Side-chain changes in a minibinder against a phage protein

Target, a phage protein or possibly one domain of it: MKNLEELKNRAIESGFKYAYGRFEEEVTPPHLIVTSPESDNFSADDKVFLKVNSLILELTTIKKDLEIENKIEENILYDVVWSKEETNIDDENVYNVSYFFEI

Starting design, a minibinder of 79 residues: GPPKLQGIAVVLAPYKEGGKTKYTYLRVFVNKEKKKLYVLISKRITDKEIKKQIRKWIKENIKKALKNEYLDYEINIIQ

The site was a face of the target's strands and the loops and helix around them. It mixed hydrophobic residues, such as P37, I56 and I89, with small polar ones and many acids, including E58, E85, D91 and E92. The binder met it with its own strands and loops. All structures here were computed, and every effect on binding is an estimate drawn from them, with no experiment behind it.

Step 1 made the binder changes L12->Y and R44->P, and gave a poorer predicted binder than the starting design. L12 had rested against target E38, while R44 had only grazed target E85 and F100. The variant could not be placed reliably on the target, so its contacts offered no explanation, and neither change was kept.

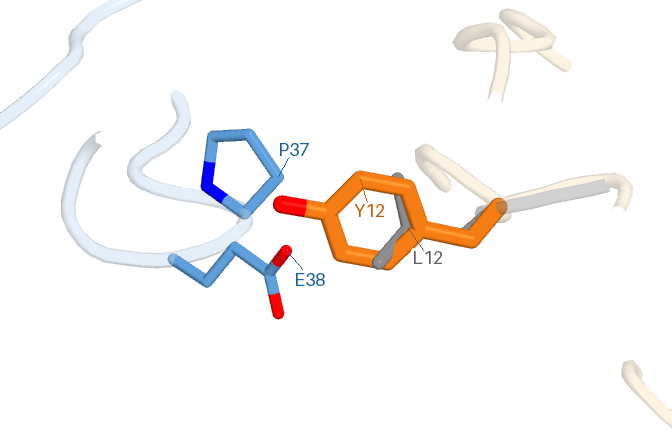
L12->Y laid onto the earlier pose near target P37 and E38, with the old side chain gray, the new one orange and target residues blue. Here and below, any dashes link polar atoms that lie close in one sampled model; the discussion ignores those that don't recur across predictions.

Step 2 combined Y25->M with R27->S, and predicted affinity fell. On the binder's second strand, Y25 had covered target P37 and I56, and R27 had formed a salt bridge with target E85 and a hydrogen bond to S98. Losing either the ring or the charge could have mattered, but the new pose was too uncertain to tell.

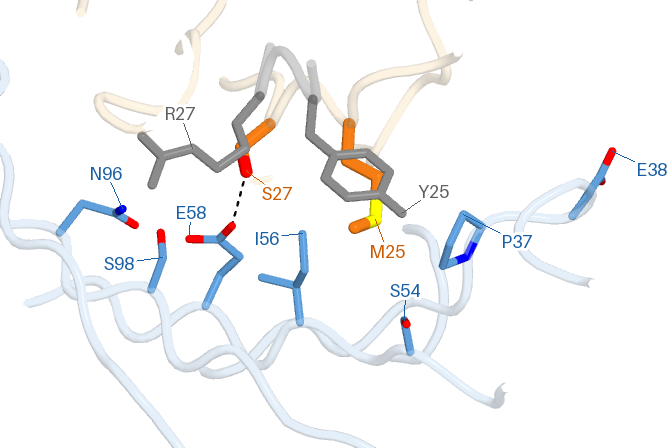
R27->S and Y25->M among target P37, E38, I56, E58, N96 and S98.

In step 3, G7->N and Y38->L together had a negative predicted effect. Binder G7 had made little contact, whereas Y38 had lain against target I89, D91 and E92 and hydrogen-bonded to E92. Leucine cannot supply that bond, a possible cost, although no dependable pose emerged and the changes were not separated.

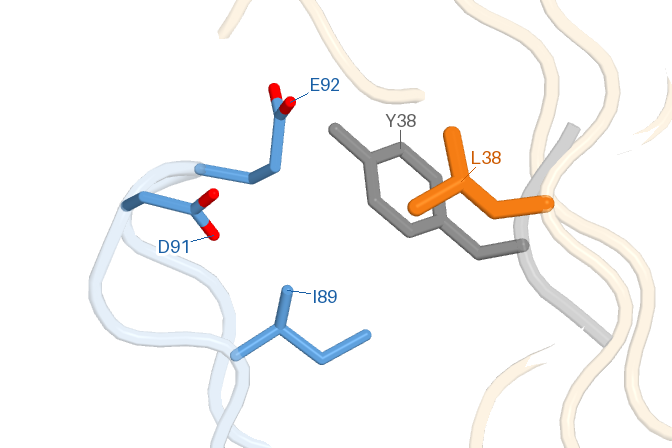
Y38->L beside target I89, D91 and E92.

Step 4 tried Y25->L alone, and the variant was predicted to bind more weakly. Its placement was uncertain. Since leucine is also hydrophobic, the result suggested that the patch at target P37 and I56 favored something more particular to tyrosine, such as its broad ring or its hydroxyl.

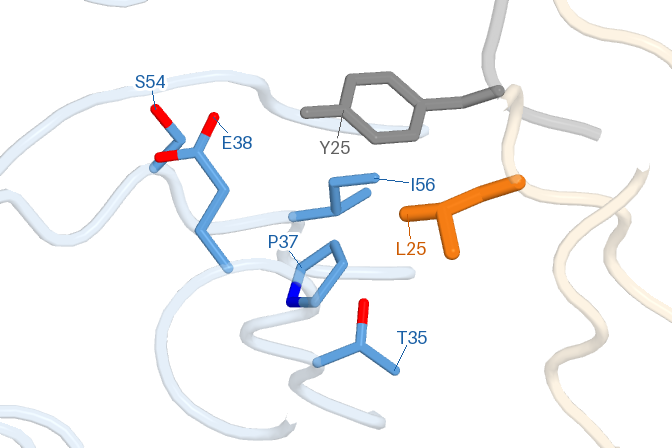
Y25->L with target T35, P37, E38, S54 and I56.

Step 5, P3->E, left predicted binding about the same. The proline, in the binder's N-terminal loop, had touched target P29, I62 and V94, while glutamate only skimmed target E26 through P29. New contacts nearby may have compensated, including a salt bridge from binder K4 to target E26. The starting sequence remained the working design.

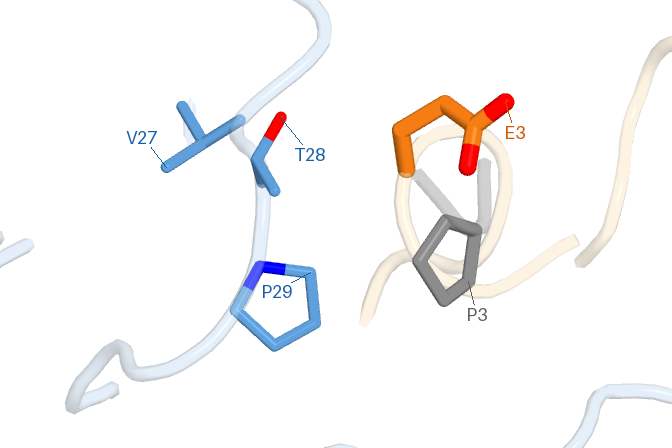
P3->E near target V27, T28 and P29, with the old binder laid onto the new pose.

Step 6 made Y25->M by itself, and predicted affinity fell. No trustworthy pose was found. A flexible methionine apparently could not stand in for the rigid ring over target P37 and I56, and this change was unfavorable even without the R27->S of step 2.

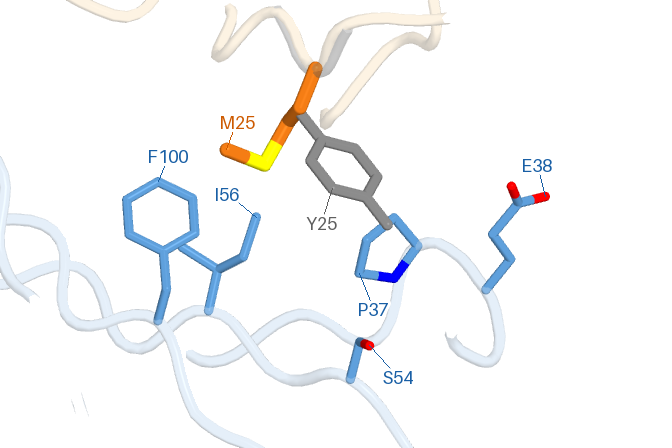
Y25->M laid onto the earlier pose, with target P37, E38, S54, I56 and F100.

Step 7 introduced G7->R, and the variant was predicted to bind far more tightly. Glycine, on the binder's first strand, had scarcely reached target G21, R22 and I33. Arginine extended along target I33 and E58, formed a salt bridge with E58, and hydrogen-bonded to T35 and the backbone of G21. It seemed to fill vacant space with suitable chemistry, offering a nonpolar stem to the isoleucine and a charged, hydrogen-donating tip to the oxygens. This became the working design.

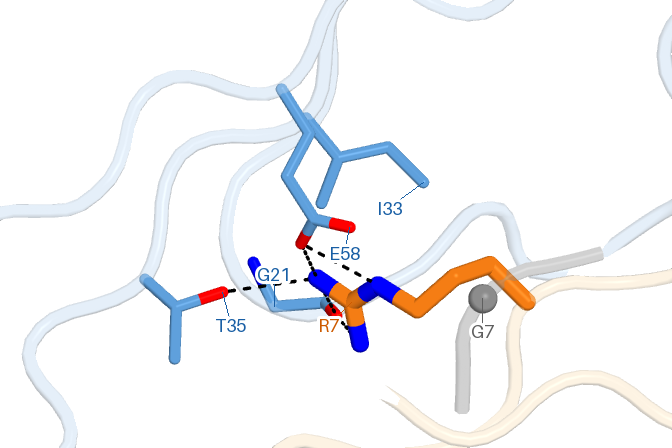
G7->R with target G21, I33, T35 and E58.

Step 8 paired L5->F with L12->M and produced a poorer predicted binder. Phenylalanine touched target E92 and V94, just as leucine had. At binder position 12, methionine kept target N41 but exchanged P37 and F42 for E38. Giving up hydrophobic partners may have hurt, though the effect belonged to the pair, which was dropped.

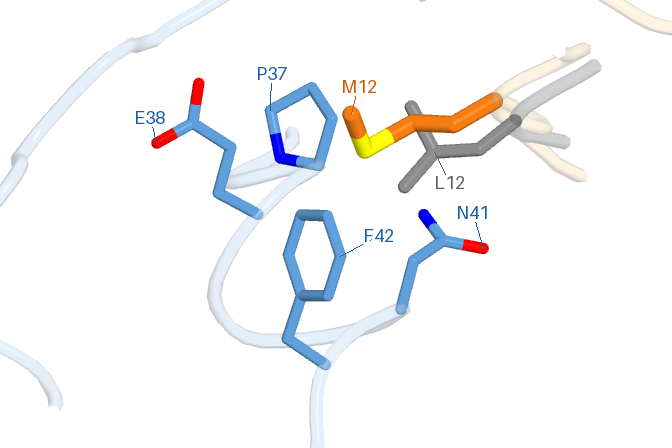
L12->M near target P37, E38, N41 and F42.

With Q6->M and S42->Q in step 9, predicted affinity rose. Binder Q6 had only brushed target R22 and F23, whereas methionine settled against the target loop at E25 and E26. At binder position 42, serine's hydrogen bond to target E85 gave way to glutamine lying against F100. The added packing plausibly outweighed the lost contacts, but neither change could be credited alone. Both joined R7 in the working design.

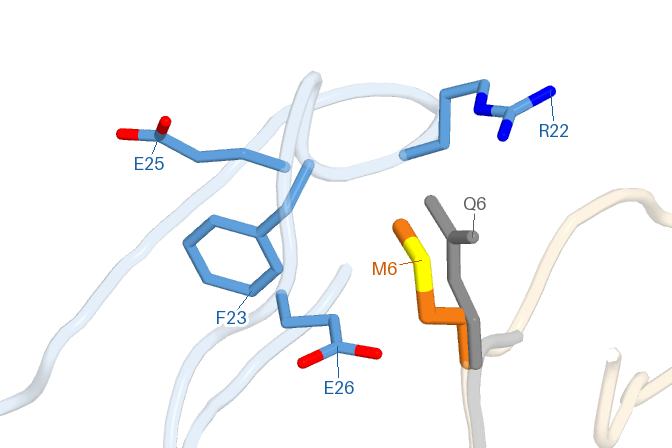
Q6->M with target R22, F23, E25 and E26.

Step 10, R7->F, had a large negative predicted effect. The ring still contacted target I33, T35 and E58, but the salt bridge to E58 and the hydrogen bonds to T35 and G21 were gone. Filling the space therefore seemed insufficient, and arginine's polar tip probably accounted for much of its value.

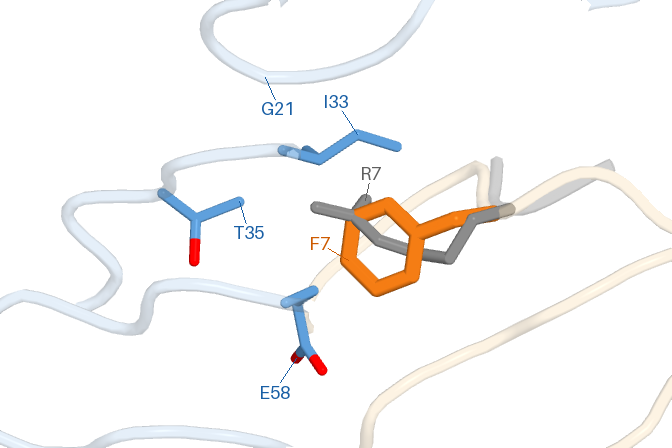
R7->F with target G21, I33, T35 and E58.

Step 11 tried R27->M, which was predicted to bind more weakly. Arginine had lain against target E58, paired with E85 and hydrogen-bonded to N96 and S98. Methionine found target I56 and F100 instead. Those hydrophobic contacts apparently did not replace the polar network, even with binder R44 taking up a salt bridge to target E85.

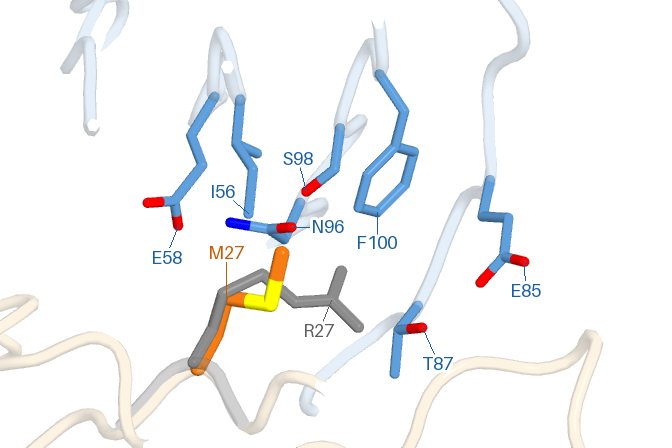
R27->M among target I56, E58, E85, N96, S98 and F100.

In step 12, R27->V made a far poorer predicted binder. Of arginine's target partners, valine retained only E58. Binder Q42 picked up hydrogen bonds to target N96 and S98 without rescuing the design. Valine generally suits a strand, so missing reach and charge were the likelier problem.

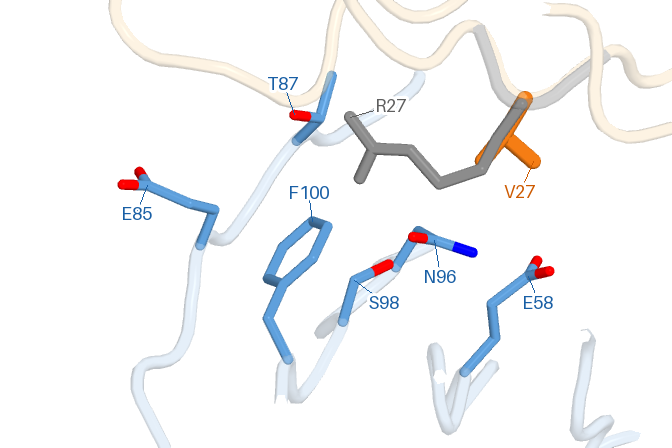
R27->V with target E58, E85, T87, N96, S98 and F100.

Step 13 made K36->R, and predicted affinity was essentially unchanged. Either side chain formed a salt bridge with target D91, suggesting that positive charge mattered more here than the shape of the group carrying it. The working design kept K36.

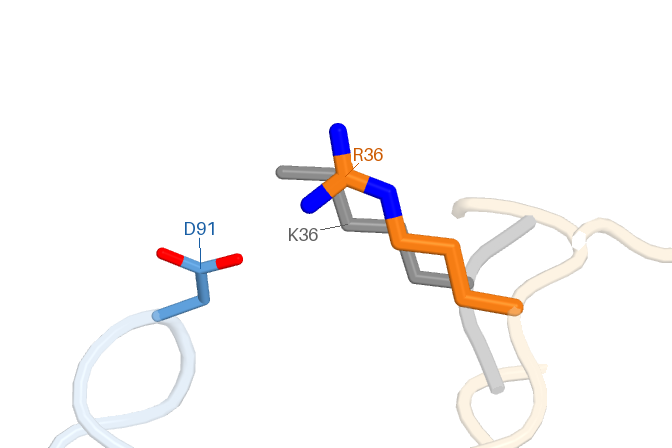
K36->R beside target D91.

Step 14 combined R27->A and N31->D, and predicted affinity fell sharply. Alanine hardly reached target E58 and made none of arginine's polar bonds. Binder N31 had hydrogen-bonded to target E92, and aspartate put a negative charge next to that acid. Lost attraction and new repulsion probably both contributed, in unknown shares.

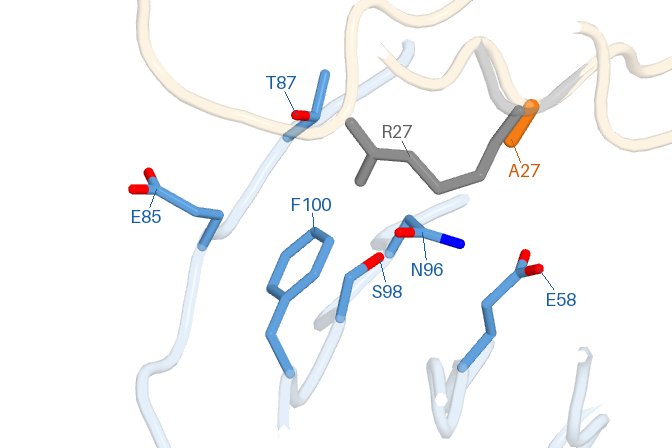
R27->A with target E58, E85, T87, N96, S98 and F100.

Step 15 brought Y25->M together with N31->Y, and the variant was predicted to bind far more weakly. In the working design, Y25 now spanned target P37, E38, I56 and F100, with a hydrogen bond to E38. Methionine held only I56. Binder Y31 touched target E92 without asparagine's hydrogen bond. The whole pose also moved, and binder R7 lost its bond to target G21, so the cost may have spread beyond the changed positions.

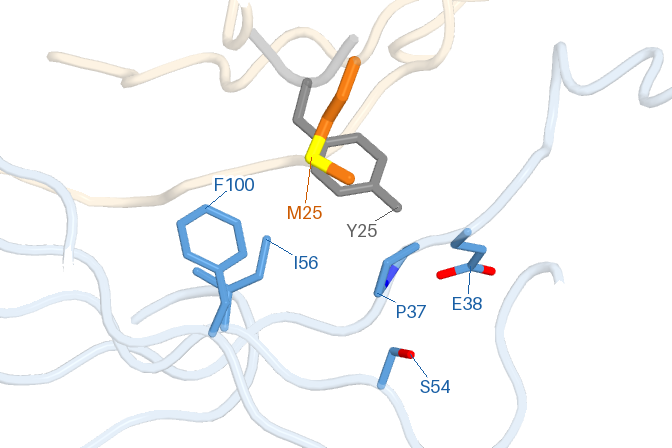
Y25->M near target P37, E38, S54, I56 and F100.

For Y38->W and L40->F in step 16, the predicted effect was strongly negative. On the binder's third strand, tryptophan stayed against target I89 and E92 but lost the D91 contact and the hydrogen bond to E92. Phenylalanine met target T87, I89 and N96, as leucine had. The larger rings may have disturbed their neighbors, since binder F29 left target I89 and binder K34 lost its bond to the backbone of target D91.

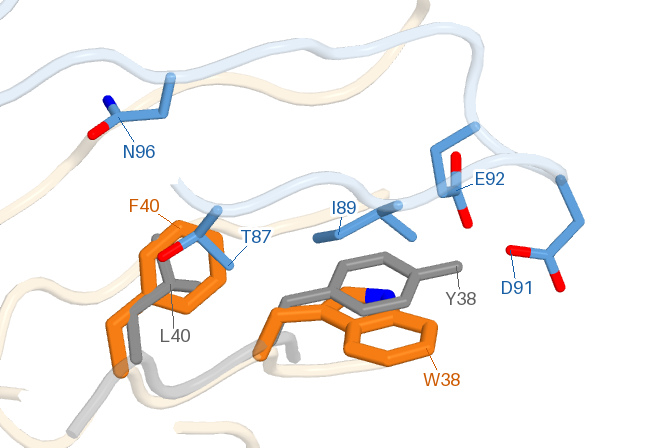
Y38->W and L40->F with target T87, I89, D91, E92 and N96.

Step 17 tried L12->F with K34->R and yielded a far poorer predicted binder. Phenylalanine kept target P37 and added E38 and F42. Arginine preserved lysine's salt bridge to target E92 and hydrogen bond to the D91 backbone, though not its packing against E92, and binder I8 lost touch with target R22. These modest differences did not explain so large a fall.

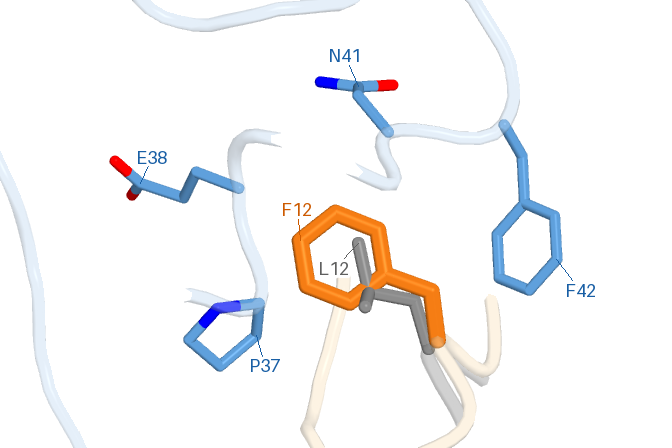
L12->F near target P37, E38, N41 and F42.

Step 18 made L40->T and Q42->F, and predicted affinity fell steeply. Threonine kept target T87 and I89 but lost N96, while phenylalanine added target I56 and E85 to the contact with F100. Farther away, binder M6, I8 and V10 lost target E25, R22 and T35, respectively. A poorer fit at position 40 or a loosened first strand could have been responsible, and the pair was not kept.

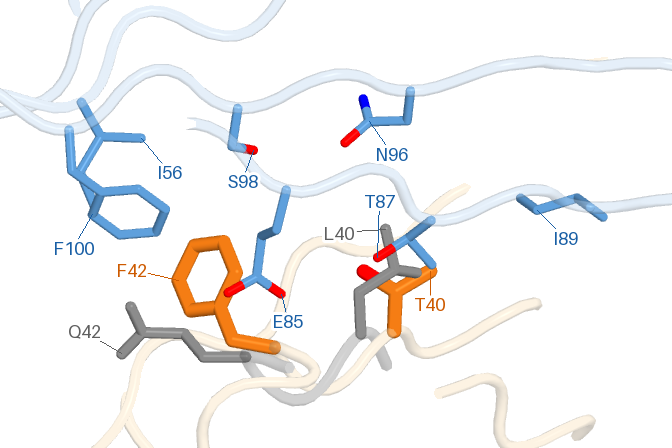
Q42->F and L40->T among target I56, E85, T87, I89, N96 and F100.

The best design overall was the working design from step 9, carrying Q6->M, G7->R and S42->Q. It was predicted to bind far more tightly than the start, and its interface was modeled with confidence.

Final sequence: GPPKLMRIAVVLAPYKEGGKTKYTYLRVFVNKEKKKLYVLIQKRITDKEIKKQIRKWIKENIKKALKNEYLDYEINIIQ

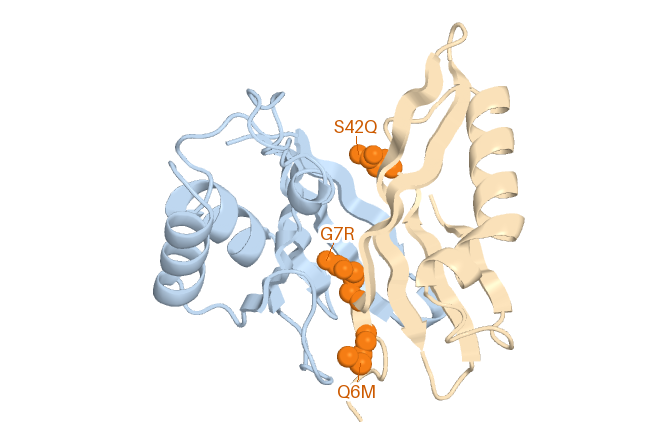
The final complex, with the target pale blue, the binder pale orange and the side chains from Q6->M, G7->R and S42->Q as orange spheres.

Against this target, the predictions favored long, positive side chains reaching into the acidic and polar strand face. Binder R7 served target E58, T35 and G21, and binder R27 served target E85, N96 and S98, with hydrophobic replacements faring worse at both. Binder position 25 preferred tyrosine to leucine or methionine over target P37 and I56. Binder M6 and Q42 were favored as a pair, lying against target E25 and E26 and against F100, respectively.

Around target D91 and E92, the favored design offered hydrogen-bond donors and positive charges through binder N31, K34, Y38 and K36, where arginine did about as well. Binder F29 and L40 covered target I89. Support for these positions was less direct, coming mostly from paired changes or contacts alone. The predictions argued against trading polar bonds for hydrophobic contact, placing an acid beside target E92, and adding bulk where packing already existed, since every variant with a new or larger ring at binder position 5, 12, 31, 38, 40 or 42 was a poorer predicted binder, although each also carried a second change.